# Designing a minibinder for ribosomal protein uL18

The binder covers a surface of β-strands, with flanking loops and helix edges, on the large ribosomal subunit protein uL18 from Fokinia. Aromatic and aliphatic side chains sit there among charged and polar ones.

Target sequence: MINRKRRAARTRVRMKLHNKSNRMRMTVFISNCHIYSQVIDDTSGNVLLAASTLSMKADSSSKPNYSNAACAVRLGQEIAKKCKEASIEKIIFDKGAKRYHGVVKAFAESARSSGLDF

Starting binder, 68 residues: SEEKKQEIIDEAAEAINENLGTDEPPSPERVRNYMKSRYQMLQMMYFDGELDPEQIEEYRLLREILSQ

The predicted pose of the binder on its target:
């Protein structure tokens, strides 16, 4: 019965919604060579903060591809720092259609470890 | 195509519901705000030359949707 599955999911969802209704949304976008993130106020559609691997300086061991797990960790730290400076602690993580593994997971776990609540 | 535009709109509504954990259709205004922020990200990536062909298509379709 479809209604039973929806009702159960809705119950779990309502508990999350009470904790998330006023949170900003943190996105992740992955290109061929870079990772991008925004923190967005969905009530206005405005982007409050942004970070990307484009700002990362190459070191002697840098790879030409910055859309990897190591760079995702660094970006997660950077976006979390920007959030703290803006007094944003609690967010909704929007990975879009991506699976929660690899680069996406590395980014999210790093942001969470750096102080973002999601 | 109009079919692709509707898919983008439907996917935005689904993403909002997944993020908020609801299954009631979001308001048209909230769907438009979601697409607006996504368009702004894709636009920045487009000018940086970092979009793949599928993302370029989405960017162009979002531009059409939001210009209506």
């Amino acid at each position: 019965m479809i209604n039973r599955k929806r009702r159960a999911a809705r119950t779990r969802v309502r508990m999350k919604l009470h904790n998330k209704s006023n949170r900003m949304r943190m996105t992740v976008f992955i290109s061929n060579c870079h990772i991008y993130s925004q923190v967005i106020d969905d009530t206005s559609g405005n982007v409050l903060l942004a970070a990307s691997t484009l700002s990362m300086k190459a070191d002697s061991s840098s790879k030409p591809n910055y859309s990897n797990a190591a760079c995702a960790v660094r970006l997660g730290q950077e976006i979390a720092k920007k959030c703290k400076e803006a007094s944003i602690e609690k967010i909704i993580f929007d990975k879009g259609a991506k699976r929660y593994h690899g680069v996406v997971k590395a980014f999210a776990e790093s942001a969470r470890s750096s102080g973002l609540d999601f | 195509s109009e079919e692709k535009k509707q898919e983008i709109i439907d996917e935005a509504a689904e993403a909002i519901n997944e993020n908020l954990g609801t299954d009631e259709p979001p308001s048209p205004e909230r769907v438009r705000n979601y697409m607006k922020s996504r368009y702004q990200m894709l636009q920045m990536m487009y000018f940086d030359g970092e979009l793949d062909p599928e993302q370029i298509e989405e960017y162009r379709l979002l531009r059409e949707i939001l210009s209506q």

Every structure and outcome here comes from computation, and none has been measured in an experiment. Each variant is built from and compared with the baseline, the best design up to that point.

## Variant 1

Q: Would N33→D/R38→P/E50→W be a predicted gain or loss for binding?

A: A large loss. In the baseline, the binder's N33, in helix 2, hydrogen-bonds to the backbone of target T43. Its R38 rests on target F29, and its loop residue E50 hydrogen-bonds to target S31. The variant has no reliable modelled pose. Proline could disrupt helix 2, but the other mutations also alter contacts, so blame cannot be assigned.

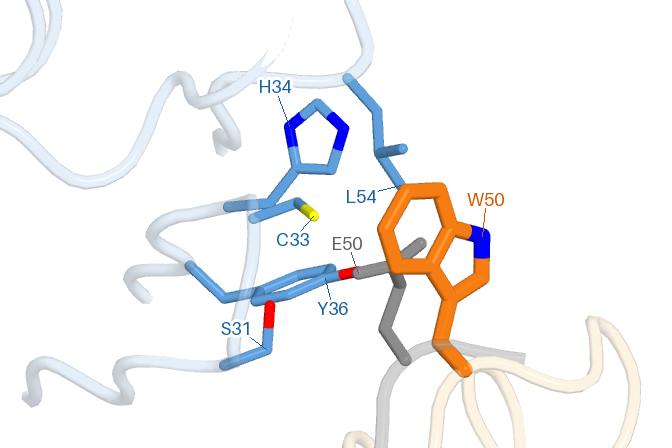
E50→W, laid onto the baseline pose near target S31, H34 and Y36, with the old side chain gray, the new one orange and target residues blue. Each close-up shows one of several predicted models, with close polar atoms joined by dashes; a bond that most other predictions lack is treated as absent in the text.

## Variant 2

Q: Assuming S37→G/E50→K were built, would it be expected to beat the baseline?

A: Probably not; it would fall far short. The binder's S37, in helix 2, hydrogen-bonds to target R25 and touches target I40. Glycine lacks that hydroxyl and tends to loosen helices, while lysine at binder position 50 cannot accept a hydrogen bond from target S31. Either could explain why the model finds no dependable placement.

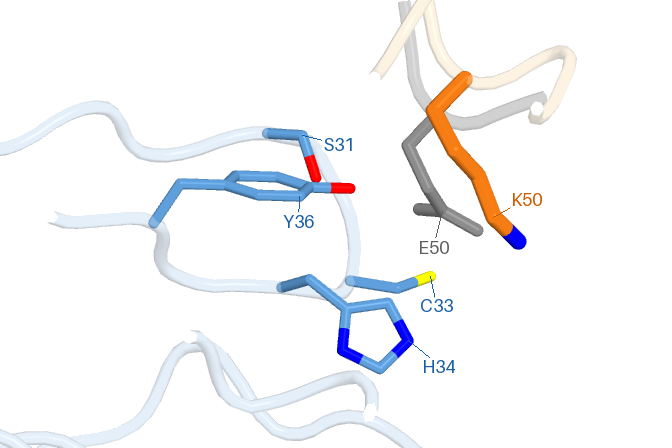
E50→K beside target S31, H34 and Y36.

## Variant 3

Q: If D23→T/S37→F/D48→I were made, would its predicted grip on the target loosen?

A: Yes, it would. The binder's D23, in a loop, has no lasting target contact, and its D48, in helix 2, only grazes target Y36 and L54. Phenylalanine replaces the serine bonded to target R25 with a bulky ring. That is a plausible culprit, but the pose is uncertain and the mutations come together.

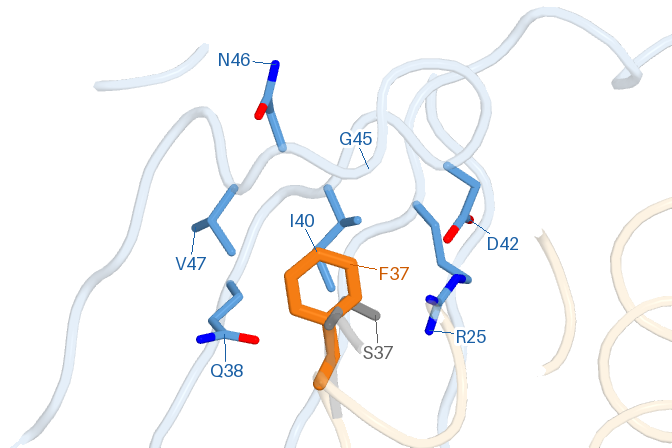
S37→F among target R25, Q38, I40 and V47.

## Variant 4

Q: Is the computed effect of M41→L on affinity positive, negative or null?

A: Negative. The binder's M41, midway along helix 2, lies against target F29, Y36, S37 and Q38. With leucine, the model cannot place the binder with confidence. Both residues are hydrophobic, so shape probably matters: flexible, unbranched methionine may fit where a shorter, forked side chain cannot.

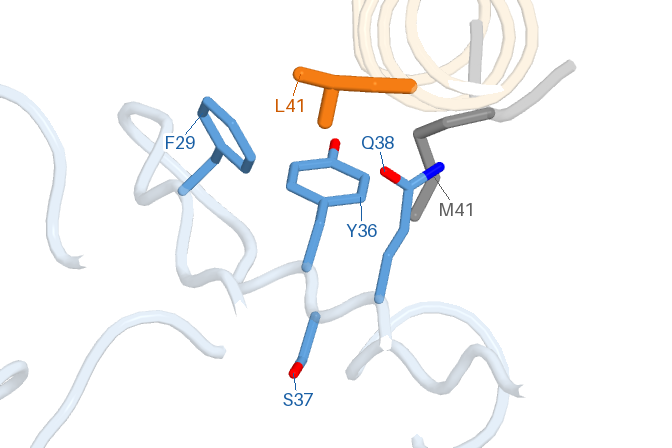
M41→L beside target F29, Y36, S37 and Q38.

## Variant 5

Q: What is the predicted net effect on binding of L20→K/D23→N/R38→S?

A: A large net loss. The binder's L20, in helix 1, brushes target L17 and I92, and lysine brings a charge toward those nonpolar neighbors. Serine at binder position 38 may be too short to reach target F29, while D23 has no regular contact to lose. Without a trustworthy pose, these explanations remain tentative.

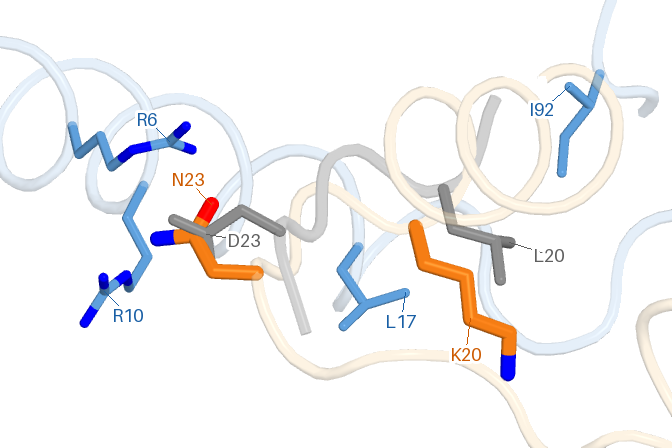
L20→K and D23→N, laid onto the baseline pose near target R6, R10, L17 and I92.

## Variant 6

Q: Does N33→R/M45→Q/D48→S weaken predicted binding?

A: Yes, greatly, and no clear pose emerges. All three mutations lie in binder helix 2. Arginine may be too long for asparagine's fit against the target's T43–G45 loop. Glutamine puts a polar group where methionine covers target F29 and Y36. Serine replaces only a marginal contact, but the individual effects cannot be separated.

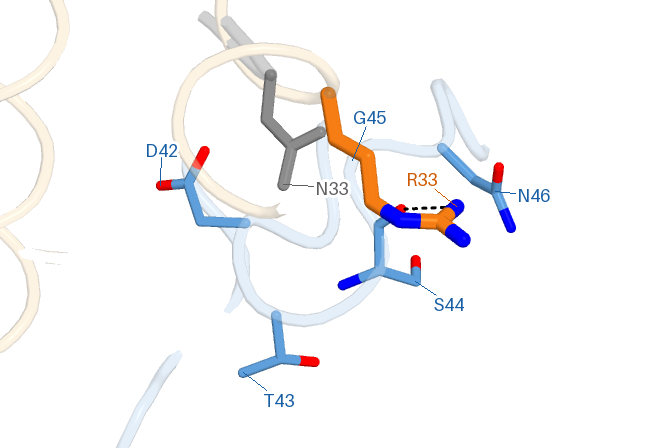
N33→R beside the target loop from D42 to N46.

## Variant 7

Q: Would Y34→K/R38→W be a gain or a loss for computed binding?

A: A large loss. The binder's Y34, in helix 2, stacks against target R25 and hydrogen-bonds to target D94. Lysine could in principle pair with that aspartate, but it lacks the ring and brings positive charge near the arginine. Tryptophan may also crowd target F29. The model settles on no pose that would distinguish these possibilities.

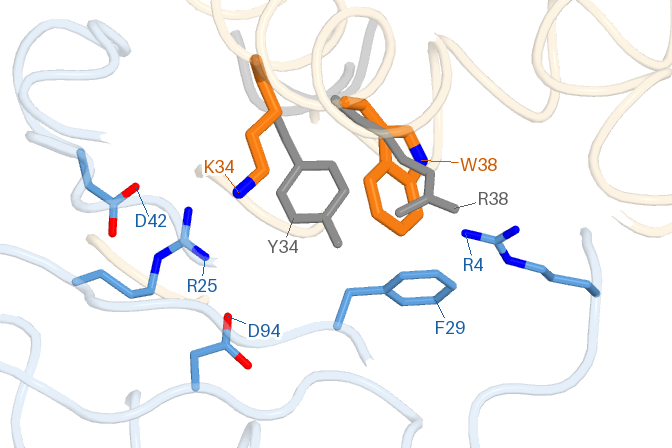
Y34→K and R38→W near target R25, F29 and D94.

## Variant 8

Q: Assuming D48→N were built, would it beat the baseline in predicted binding?

A: Most likely, yes. At binder position 48, asparagine skims target Y36 and L54 just as aspartate does, but nearby binder E50 gains a hydrogen bond to target Y36. Removing a charge may suit this largely nonpolar spot or ease repulsion with E50. D48→N is carried into the baseline.

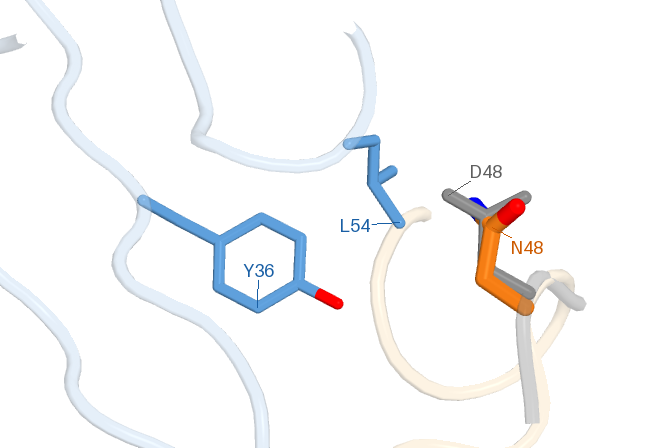
D48→N beside target Y36 and L54.

## Variant 9

Q: If N19→S/L20→M were made, would it be expected to lose grip on the target?

A: Yes, its grip would loosen. The binder's N19, in helix 1, sits against target I92 and D94 and hydrogen-bonds to the latter. The shorter serine loses that bond and makes only faint contact. Binder M20 retains a light touch on target K20 but none of leucine's other glancing contacts. Binder N48 settles against target L54, which evidently does not compensate.

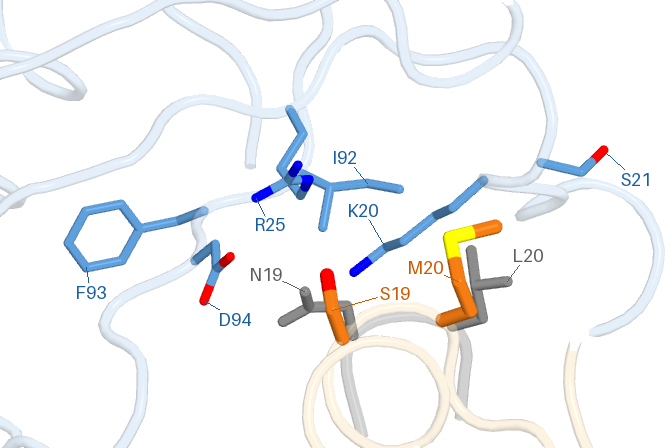
N19→S and L20→M near target K20, R25, I92 and D94.

## Variant 10

Q: Is the predicted effect of R30→H/N33→V/R38→H on affinity positive, negative or null?

A: Negative. The binder's R30, early in helix 2, lies against target D42, which histidine hardly reaches. Binder V33 touches D42 but loses asparagine's hydrogen bonds to the target's D42 and T43 backbone. Binder H38 still meets target F29. Elsewhere, binder S37 leaves target I40, and gains include a salt bridge from binder E18 to target K95. The lost backbone bonds may outweigh those gains.

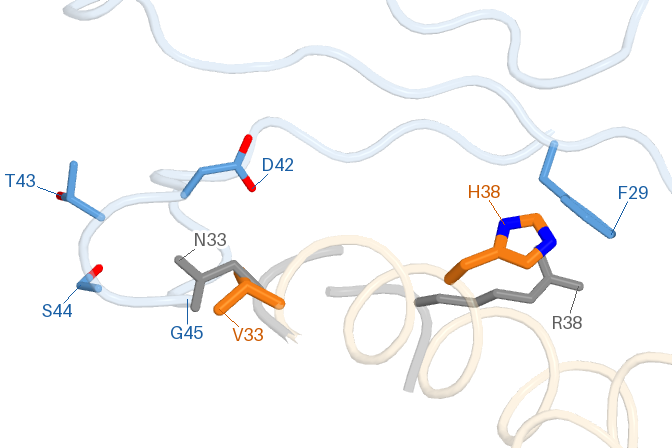
N33→V and R38→H near target F29 and the D42–G45 loop.

## Variant 11

Q: What net effect on binding is computed for R30→Q/S37→N/R38→F?

A: A large net loss, with no convincing pose. The mutations replace binder side chains that contact target D42, R25 and F29, respectively. Asparagine can hydrogen-bond but needs more room than serine, and phenylalanine is stiffer than arginine. Crowding is possible, though no single mutation can be blamed.

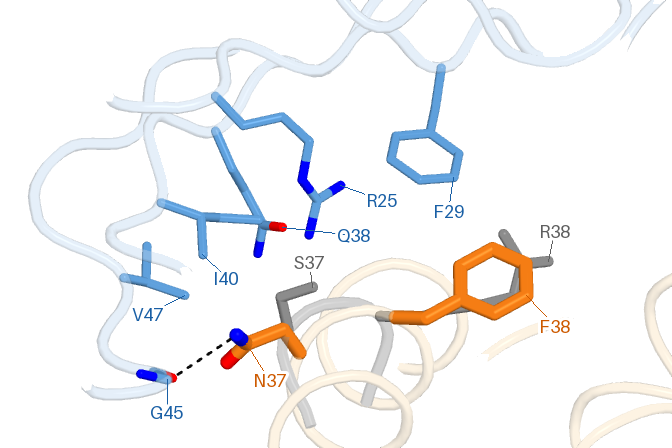
S37→N and R38→F near target R25, F29 and I40.

## Variant 12

Q: Does M45→V/E50→D weaken predicted binding?

A: No, it strengthens it greatly. Binder V45 keeps methionine's contacts with target F29 and Y36. Binder D50 keeps glutamate's hydrogen bonds to target S31 and Y36, although it no longer lies against target H34 and Y36. Binder L51 and Q55 now reach target F29 and N48 meets target L54, while binder R38 slips off F29. The shorter side chains may let this end of the binder sit closer. Both mutations enter the baseline and share the credit.

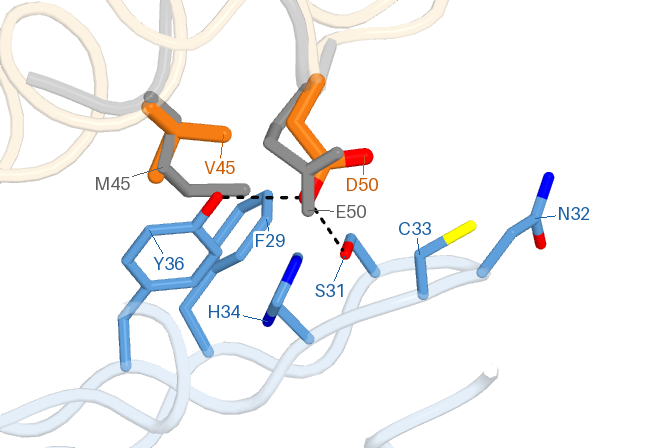
M45→V and E50→D near target F29, S31, H34 and Y36.

## Variant 13

Q: Would E7→R/E18→R/Q40→V be a predicted gain or loss for binding?

A: A gain. Binder positions 7 and 18, in helix 1, have no persistent target contact before or after. At position 40, in helix 2, valine touches target V47 as glutamine does. A nonpolar partner may suit V47 better, but the contacts do not explain the improvement. All three mutations are carried forward.

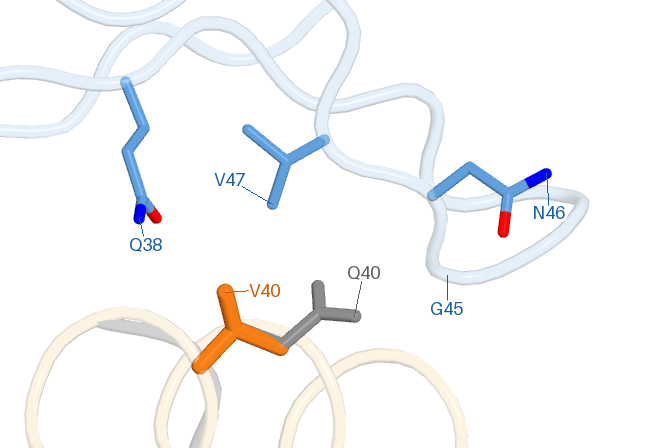
Q40→V beside target Q38 and V47.

## Variant 14

Q: Assuming S37→F were built alone, would it be expected to beat the baseline?

A: Probably not; it would fall far short, and its pose is unresolved. The binder gives up the hydroxyl that bonds to target R25 and must accommodate a ring beside target I40. Together with the earlier glycine and asparagine variants, this suggests a site needing both small size and hydrogen bonding.

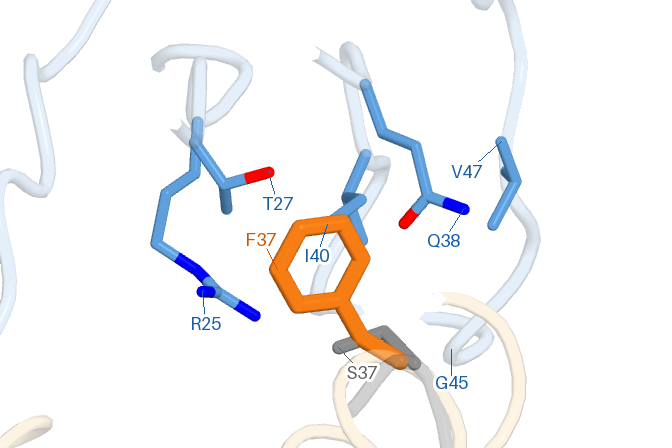
S37→F, laid onto the baseline pose among target R25, T27, Q38 and I40.

## Variant 15

Q: If R30→M/V40→A were made, would its modelled grip on the target loosen?

A: No, it would stay about the same. Binder M30 loses contact with target D42. Binder A40 leaves target V47, but a backbone hydrogen bond now links it to target Q38. Elsewhere, binder Y34 loses its bond to target D94, and binder D50 shifts its packing from target S31 to Y36. These changes may offset one another, or each may matter little. The baseline stays.

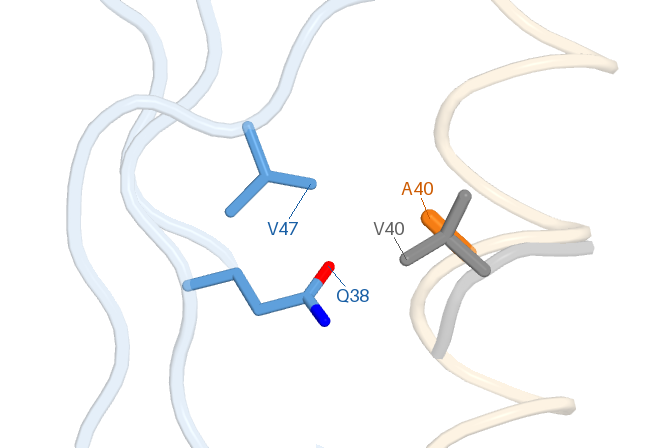
V40→A beside target Q38 and V47.

## Variant 16

Q: Is the expected effect of N33→E on affinity positive, negative or null?

A: Negative. The binder's N33 hydrogen-bonds to the backbone of target D42 and T43 and nestles against target S44 and G45. Glutamate holds none of these contacts. It is longer, cannot donate a hydrogen bond and may be repelled by D42. A short, neutral amide appears to fit this loop best.

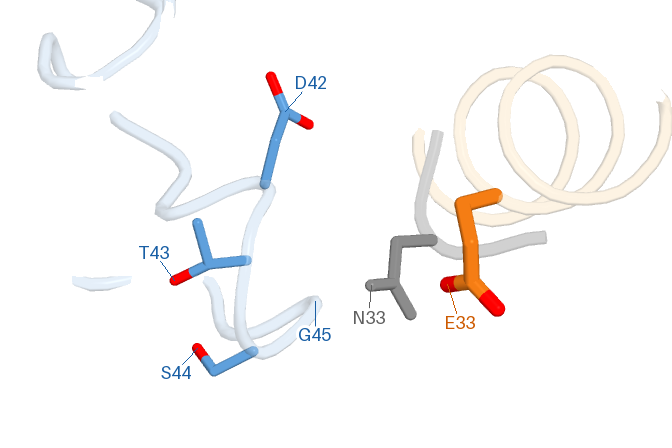
N33→E beside target D42, T43, S44 and G45.

## Variant 17

Q: What is the predicted net effect on binding of L51→I?

A: A net loss. The binder's L51, in the loop after helix 2, rests on target F29, and isoleucine makes no sustained target contact. The two are isomers, but isoleucine branches nearer the backbone, which probably keeps its bulk away from the ring.

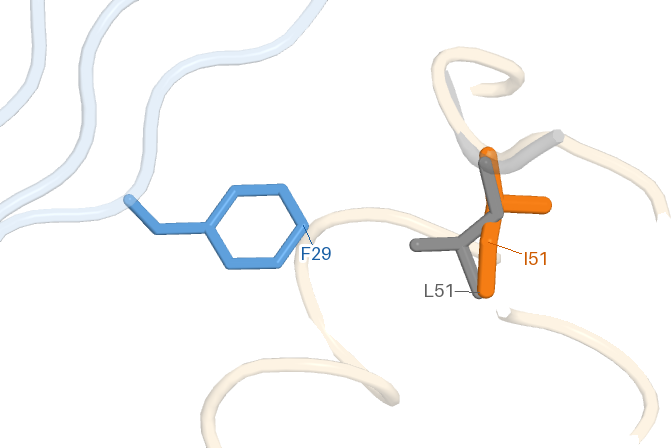
L51→I near target F29.

## Variant 18

Q: Does R30→K/N33→Q/D50→A weaken computed binding?

A: Yes, greatly. Binder K30 loses contact with target D42. Binder Q33 keeps an amide but loses the backbone hydrogen bonds, perhaps because it is too long. Binder A50 cannot bond to target S31 or Y36. Binder R18 gains a bond to the backbone of target G96 but approaches the like-charged target K95. Losing polar anchors at both ends of helix 2 probably explains the drop.

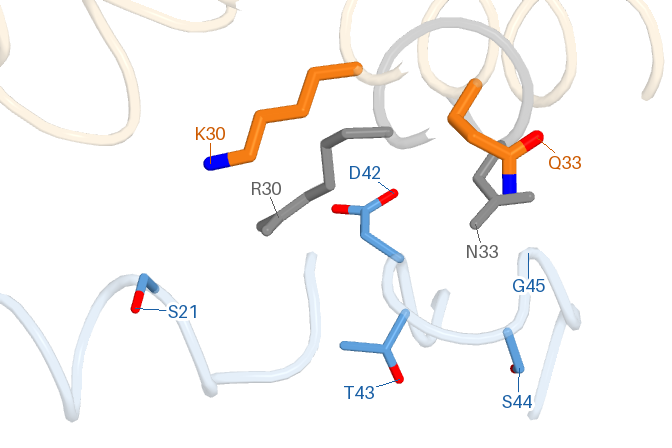
N33→Q and R30→K near target S21 and the D42–G45 loop.

## The resulting design

The best design is variant 13, which carries E7→R/E18→R/Q40→V/M45→V/D48→N/E50→D. Its predicted binding is far better than the starting binder's, and its interface is modelled with confidence.

Final sequence: SEEKKQRIIDEAAEAINRNLGTDEPPSPERVRNYMKSRYVMLQMVYFNGDLDPEQIEEYRLLREILSQ

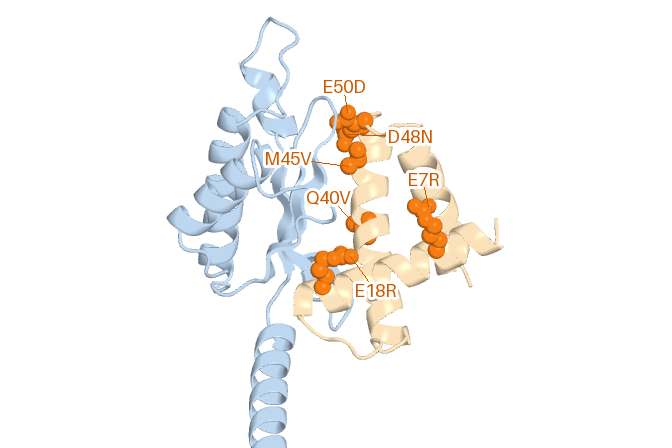
The final complex, with the target pale blue, the binder pale orange and side chains that differ from the start shown as orange spheres.

## What this target wants

The predictions favor closely fitted hydrophobic side chains over target F29 and Y36. Binder M41, V45 and L51 carry this patch, supported by R38, L42, M44 and Q55. Shape counts, since even leucine at binder position 41 or isoleucine at 51 lowers predicted binding.

Around that patch, they favor compact polar residues on the binder: S37 for target R25, N33 for the target's D42–T43 backbone, and neutral N48 near target L54. Binder D50, introduced together with V45, bonds to target S31 and Y36. Binder N19 and Y34 both bond to target D94 and seem worth keeping, though neither is mutated alone. Binder positions 30 and 40 appear more tolerant, and the contribution of the arginines at 7 and 18 is unexplained.

The predictions argue against bulk at binder position 37 and longer or charged side chains at 33. More tentatively, they discourage proline within helix 2 and any residue at position 50 that gives up the carboxylate's hydrogen bonds.